# Mutating a nanobody against bacterial 5-hydroxyisourate hydrolase

Target, a bacterial 5-hydroxyisourate hydrolase: MSKISTHALDLTRGRPAAGLGVRLLHQGKLLTEITTNADGRSEAPLALDPATGDYQIEFSVGPYYRQLGIDSPFLETVPIAFRVTAGESYHIPLSFTPWAYSTYRGS

Starting nanobody (VHH): QVQLVESGGGLVQAGGSLRLSCAASGSIDGYAVYGWYRQAPGKQRELVAAIIGGGIKLYADSVKGRFTLSRDNAKNTVYLQMNSLKPEDTAVYYCNVLDEGGYWGQGTQVTVSS

The two are predicted to dock like this:
């Protein structure tokens, strides 16, 4: 079974980002909406056996920091657009602060 | 579990340099996210610099151009080269591996005299 997954790391606090809102879209339509767990992951994959096509993961970084009492005036929603080939798995982690983020295709 | 040992702190005059080391024991993925953090007396711990998966480096604005991260995967060690040190850089510096709940070292004191 192929999958789409993520792992969110809060660089400001030096820990996994627990309680981060994450949305997965396919061709602009919402497929999955979750809140990350204590390890900064989704409890289940964001998608199983995804069809070939264009996807976007949206990370609600602004609300995440504000609920923790941390000022986040720049990054609000971080979108990561990527292409999927059916039969392949995609792990799309996010490392972030209120001012910067980084991602890459993981294994 | 992973253990982290920071070293390289000390007393230095303003404008001087120090190199901090963070040696990790245990099995660490070559793509692990390492962060250097610091805490001055009476202040909250703050991010100084991080090395992220794929080797991307992030620096706090207050240290850009003065501090440089590097990684030696063979020694399982991350370094923070601190140049042009200022009194406001005085703090306990901590190394952290953010995977799976974060692992912290004990910290190393850096004191910059004016």

The site comprised target strand residues H7, L9, D10, G14, R15, P16, S95, T97 and S102, and loop residues L11, T12, R13, A38, D39, R41, P93, T103 and Y104. Numbering is sequential along each chain and follows no antibody scheme.

In the starting binder, framework residues Y37, L47 and W104 lay against target L11 or G14, with Y37 hydrogen bonding to the backbone of both. V33 in CDR1 rested on target L9, and I52 in CDR2 covered target L11, S95 and S102. In CDR3, N96 met target G14, while L98 spanned target L9, L11 and G14.

All structures and outcomes here were computed from models of the interface, not measured. Each round mutated the template, meaning the best binder so far, and was compared with it.

## Round 1: E100D

E100D, in CDR3, ranked better and became the template. The glutamate had only grazed target P16 and R41. The aspartate formed a salt bridge with R41 and lay against target D39. Shortening the side chain probably placed the carboxylate where it could pair with the arginine, outweighing repulsion from the similarly charged D39.

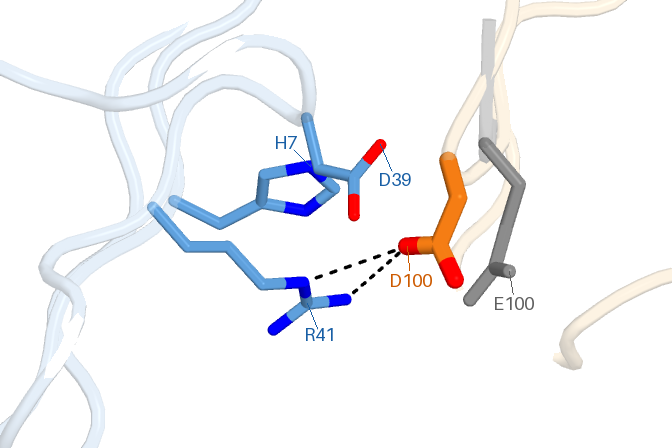
E100D near target H7, D39 and R41, with the old side chain in gray, the new one in orange and target residues in blue. Each close-up shows one of several predicted models, with close polar atoms joined by dashes; the text goes by what most predictions agree on, which may be fewer bonds.

## Round 2: D100L

D100L left the ranking about level, so the template kept D100. Leucine gave up the salt bridge to target R41 and found no lasting contact, but also escaped the like charge of target D39. Elsewhere, the backbone of binder Y31 gained a hydrogen bond to target Y104 and binder L98 picked up target L11, while binder N96 left target G14. These changes may have cancelled out.

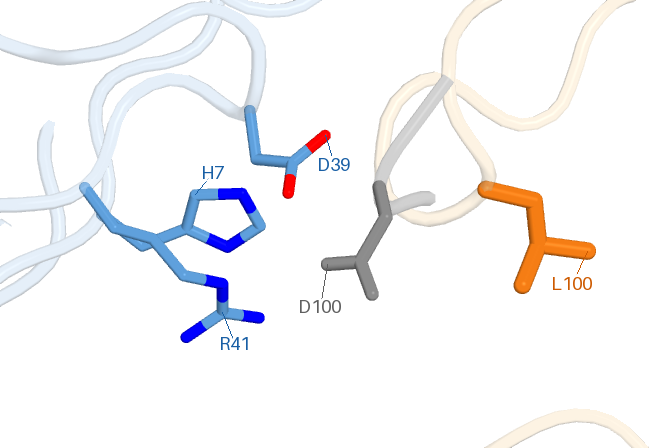
D100L beside target H7, D39 and R41.

## Round 3: G101L

G101L, in CDR3, was a far poorer predicted binder and was dropped. The glycine had sat just within reach of target P16, and the variant could not be placed reliably on the target. Leucine may have been too bulky here, or the loop may depend on backbone angles that favor glycine.

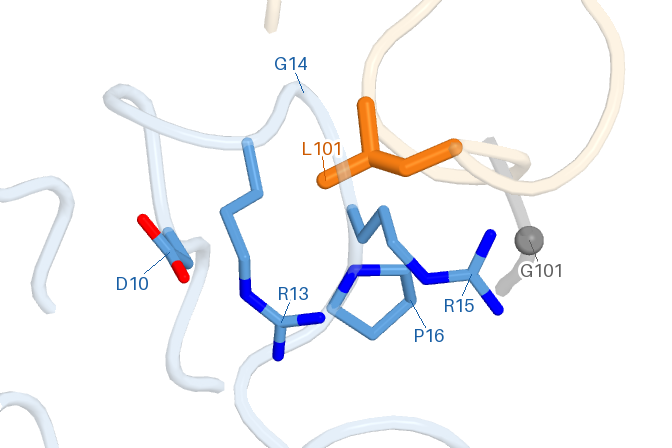
G101L laid onto the earlier design's pose, with target D10, R13, G14, R15 and P16.

## Round 4: L58F

L58F, in CDR2, ranked worse and was set aside. Leucine had brushed target L11, whereas phenylalanine rested on target A100. The new hydrophobic contact brought no net benefit, and the contacts alone did not explain the decline.

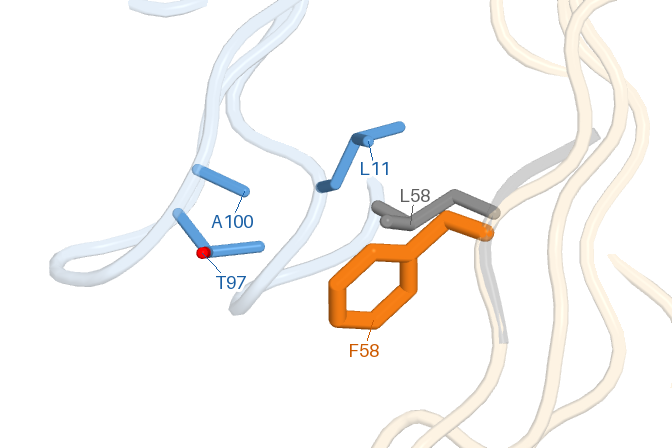
L58F with target L11, T97 and A100.

## Round 5: I52M

With I52M in CDR2, predicted binding was essentially unchanged, and I52 stayed. Methionine covered the same target residues as isoleucine, L11, S95 and S102, and binder V33 gained contact with target L11. This patch seemed to accept either a branched or a flexible hydrophobic chain of about this size.

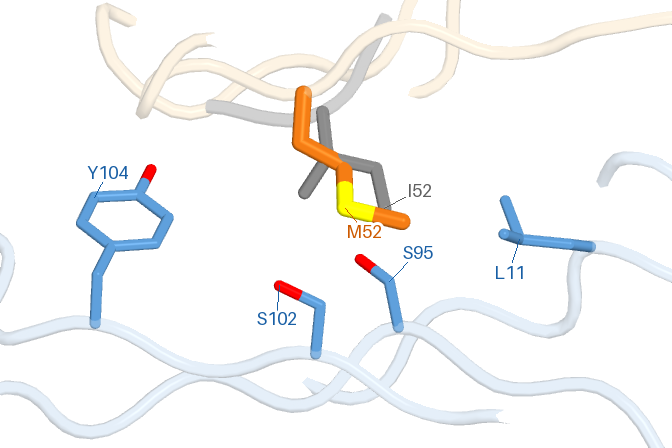
I52M among target L11, S95, S102 and Y104.

## Round 6: D99P

D99P, in CDR3, was predicted to bind much more weakly and was discarded. The aspartate had only skimmed target H7, L9 and P16. Proline settled against H7, but binder D100 lost its salt bridge to target R41, and binder N96 and W104 both came away from target G14. Proline restricts the backbone and removes its amide hydrogen, so it probably reshaped the loop at its neighbors' expense.

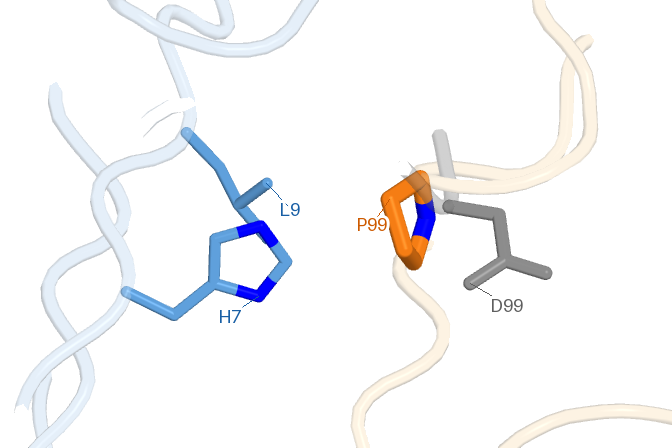
D99P next to target H7 and L9.

## Round 7: L98D

L98D, also in CDR3, ranked far worse, and the template was retained. Leucine had lain across target L9, G14, R15 and P16; with aspartate, no dependable pose emerged. A short, charged side chain probably could not cover this surface and would be costly to strip of water, even with an arginine nearby.

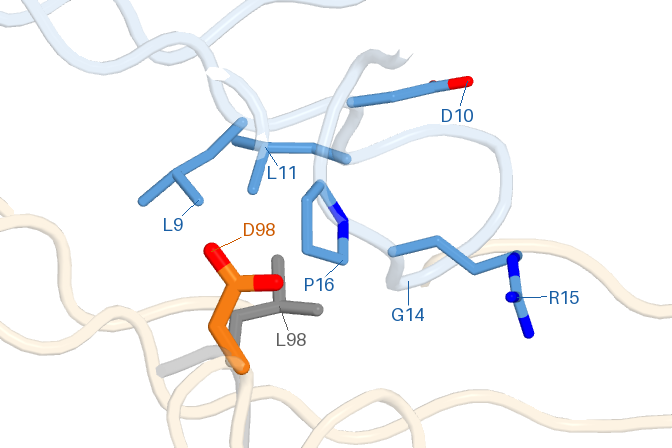
L98D laid onto the earlier design's pose, with target L9, D10, L11, G14, R15 and P16.

## Round 8: G53L

G53L, in CDR2, gave a poorer predicted binder and was not kept. Glycine had been at the fringe of target Y104, and leucine leaned directly on it. Leucine against an aromatic ring is usually a reasonable pairing, so the cost may have come from fitting a large side chain into the loop.

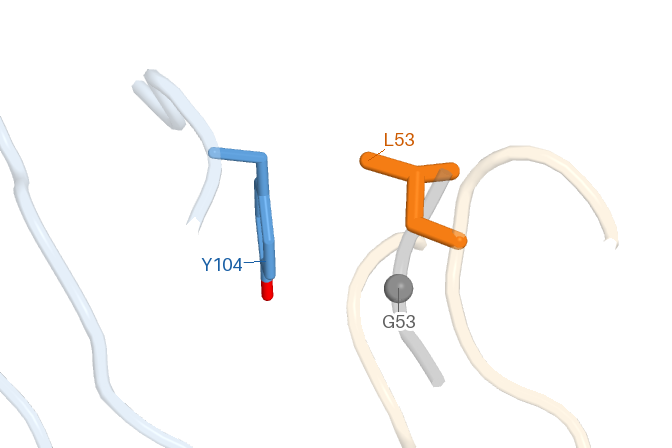
G53L beside target Y104.

## Round 9: I56N

I56N, in CDR2, was predicted to bind more tightly and joined E100D in the template. Isoleucine had hardly reached target S102, whereas asparagine hydrogen bonded to it. An amide can donate or accept a hydrogen bond, which likely suited the serine better than a hydrocarbon with little to pack against.

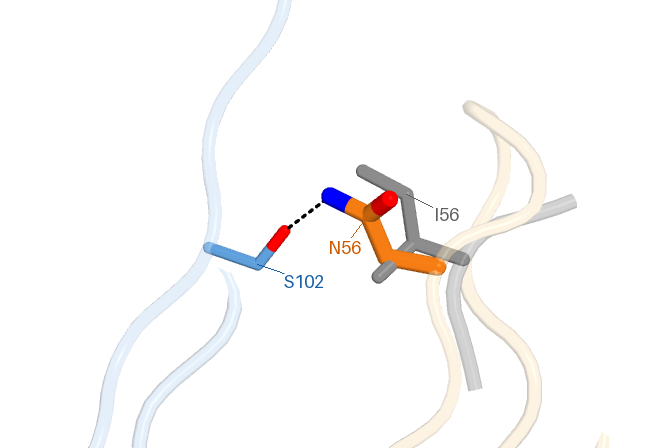
I56N with target S102.

## Round 10: D100N

D100N ranked worse, so aspartate remained. The salt bridge to target R41 and the packing on target D39 gave way to glancing contact with those residues and target P16. Asparagine has nearly the same shape as aspartate, which suggested that the charge had held the side chain in place. Unlike the leucine variant, this one showed no offsetting gains elsewhere.

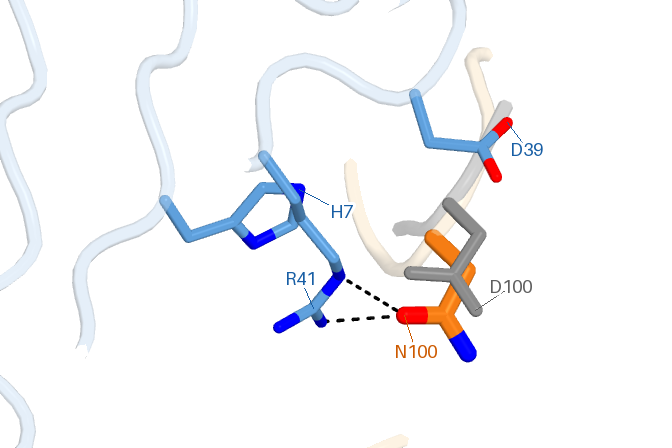
D100N near target H7, D39 and R41.

## Round 11: L98Q

L98Q made no real difference to the ranking and was not adopted. Glutamine kept leucine's contacts with target G14 and R15, lost target L9 and added a hydrogen bond to the R15 backbone. Binder D29 also gained a salt bridge with target R41. Polarity was therefore tolerated at position 98, and aspartate's difficulty had more likely been its charge or short reach.

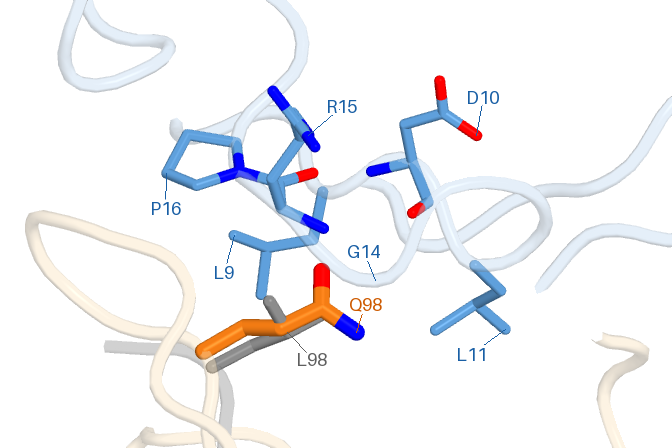
L98Q with target L9, D10, L11, G14, R15 and P16.

## Round 12: V33I

V33I, in CDR1, was a much poorer predicted binder, and valine stayed. Isoleucine kept valine's contact with target L9 and also reached target L11. However, binder I52 left target S95, and binder N56 lost its hydrogen bond to target S102. One extra carbon may have been enough to lever CDR2 away from the target.

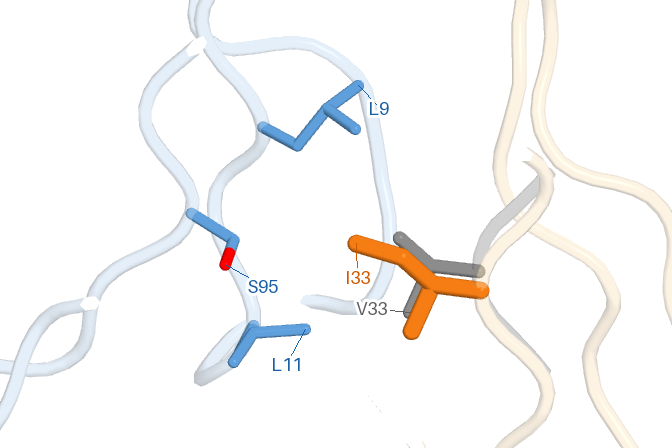
V33I among target L9, L11 and S95.

## Round 13: G53A

G53A ranked about the same as the template, which kept its glycine. Like glycine, alanine made only marginal contact with target Y104. Taken with G53L, this suggested that the position had room for a small side chain but gained nothing from it.

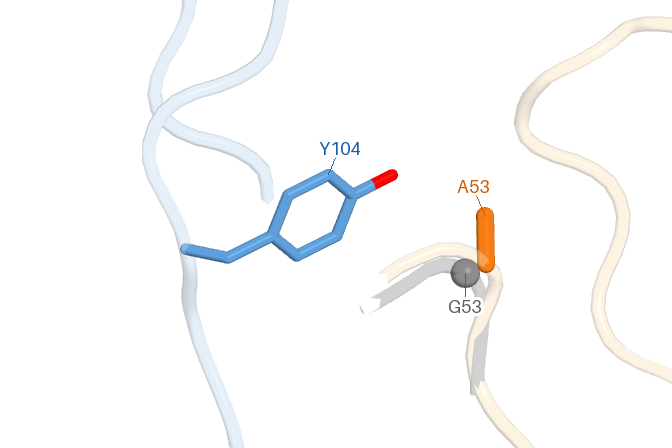
G53A beside target Y104.

## Round 14: V33K

V33K was predicted to bind far more weakly and was dropped. Valine had rested on target L9, but the lysine variant yielded no trustworthy pose. A long, charged chain was probably a poor match for a hydrophobic spot where even isoleucine had seemed too large.

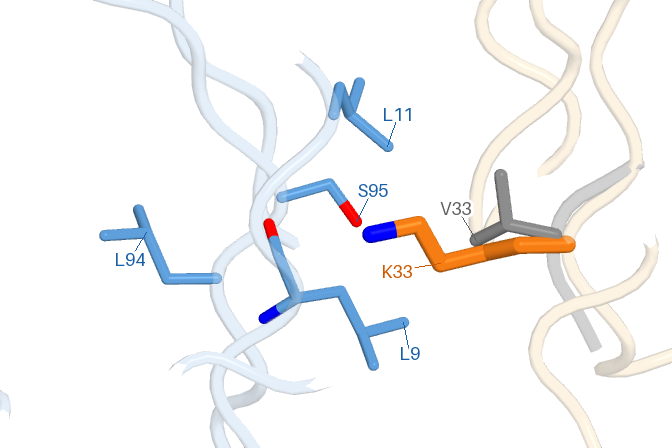
V33K laid onto the earlier design's pose, with target L9, L11, L94 and S95.

## Round 15: A32E

A32E, in CDR1, produced a better predicted binder and was carried forward with E100D and I56N. Alanine had made no consistent contact. Glutamate lay against target L9 and Y104 and hydrogen bonded to Y104. Binder V33 gained target L11, while binder Y31 gave up its packing on target Y104. Glutamate's length likely let its methylenes meet the hydrophobic surface while its carboxylate reached a polar partner.

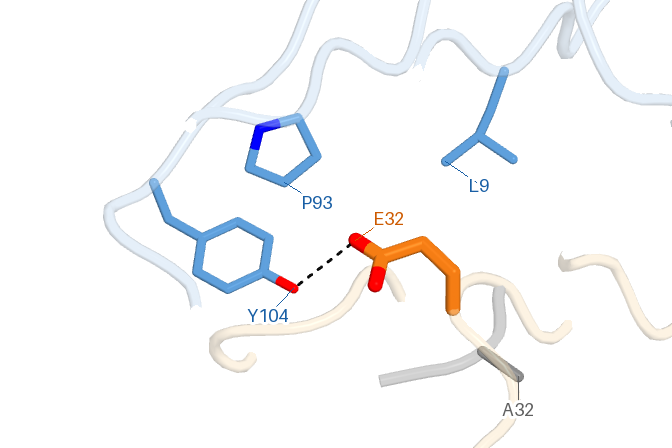
A32E with target L9, P93 and Y104.

## Round 16: D100N

Repeated on the template containing E32, D100N ranked far worse and was again left out. Asparagine held no stable contact, losing the salt bridge to target R41 and the packing on target D39. In the binder, E32 also left target L9, V33 left target L11, and L98 traded target R15 for L11. The spread of these changes suggested that the charge pair helped set the whole pose in this background.

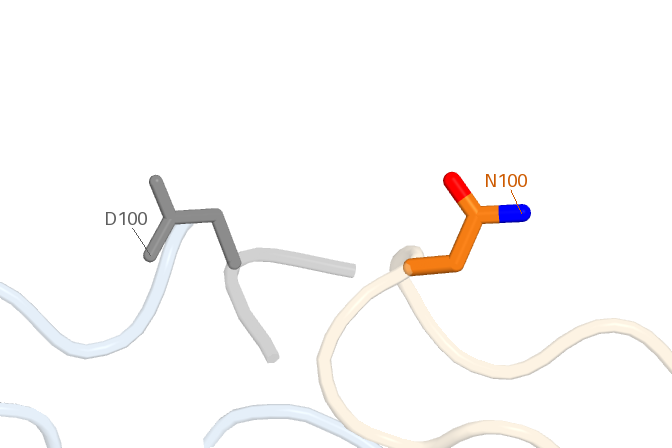
D100N with the old binder laid onto the new pose, where no target residue is close enough to be drawn.

## Round 17: V33N

Predicted binding was much weaker with V33N, so the template stood. Valine had been against target L11, while asparagine lay on target L9, which binder E32 no longer contacted. Binder L98 moved from target R15 and P16 to L11, and binder N56 gained a hydrogen bond to the backbone of target T103. Although close to valine in size, a polar amide probably fitted poorly by these leucines.

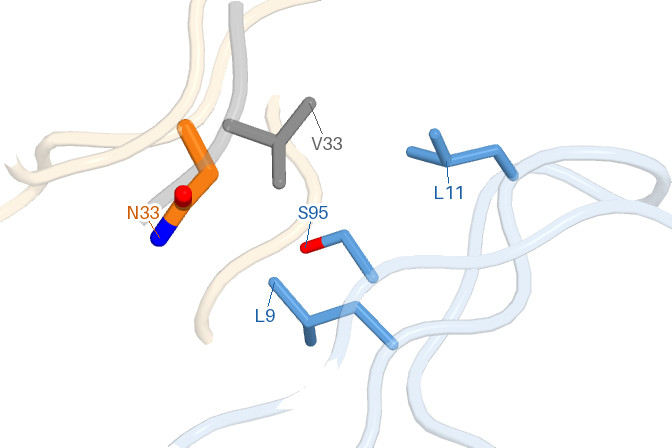
V33N among target L9, L11 and S95.

## Round 18: L98Y

L98Y ranked on a par with the template, and leucine was kept. Tyrosine preserved the contacts with target L9, G14 and R15 but not P16, and binder D100 gained a hydrogen bond to target H7. This surface apparently had room for an aromatic ring without rewarding it.

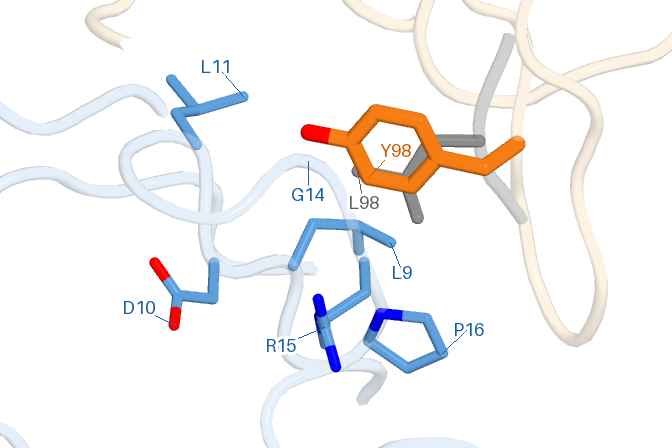
L98Y with target L9, D10, L11, G14, R15 and P16.

## The best design and what the target wants

The best design combined A32E, I56N and E100D. It ranked far better than the start, and its interface was predicted with confidence.

Final nanobody: QVQLVESGGGLVQAGGSLRLSCAASGSIDGYEVYGWYRQAPGKQRELVAAIIGGGNKLYADSVKGRFTLSRDNAKNTVYLQMNSLKPEDTAVYYCNVLDDGGYWGQGTQVTVSS

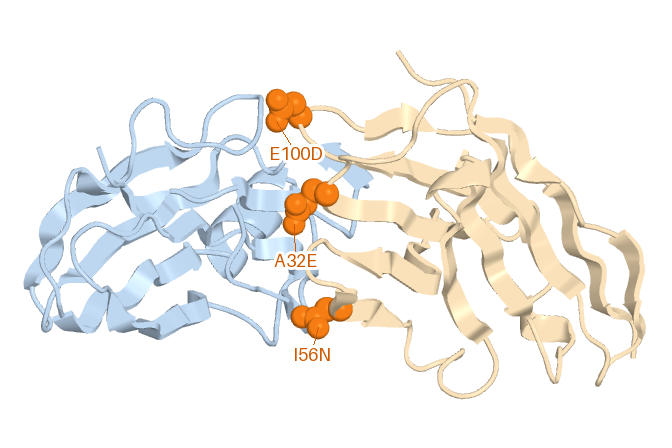
The whole final complex, with the target in pale blue, the binder in pale orange and side chains that differ from the start as orange spheres.

The predictions favored a largely hydrophobic center over target L9, L11 and G14. Binder Y37 and L47 lay on target L11 and W104 on target G14, while binder Y37 and N96 hydrogen bonded to the target backbone; none of these was varied. Binder position 33, against target L11, favored a small hydrophobic residue, with valine far ahead of isoleucine, lysine and asparagine. Binder position 52, on target S95, accepted isoleucine or methionine. Binder position 98, across target L9 and G14 to P16, accepted the sizeable, uncharged leucine, glutamine or tyrosine.

Around that center, the gains came with polar side chains of suitable reach: binder E32 to target Y104, binder N56 to target S102 and binder D100 to target R41. At position 100, aspartate beat glutamate and asparagine, though leucine matched it in an earlier template, so the salt bridge was not the only workable arrangement.

In the binder, the predictions argued against aspartate at 98, proline at 99, leucine in place of G53 or G101, and phenylalanine at 58. Several of these added a local contact and still ranked worse, so a new contact is best judged together with what happens to the rest of the interface.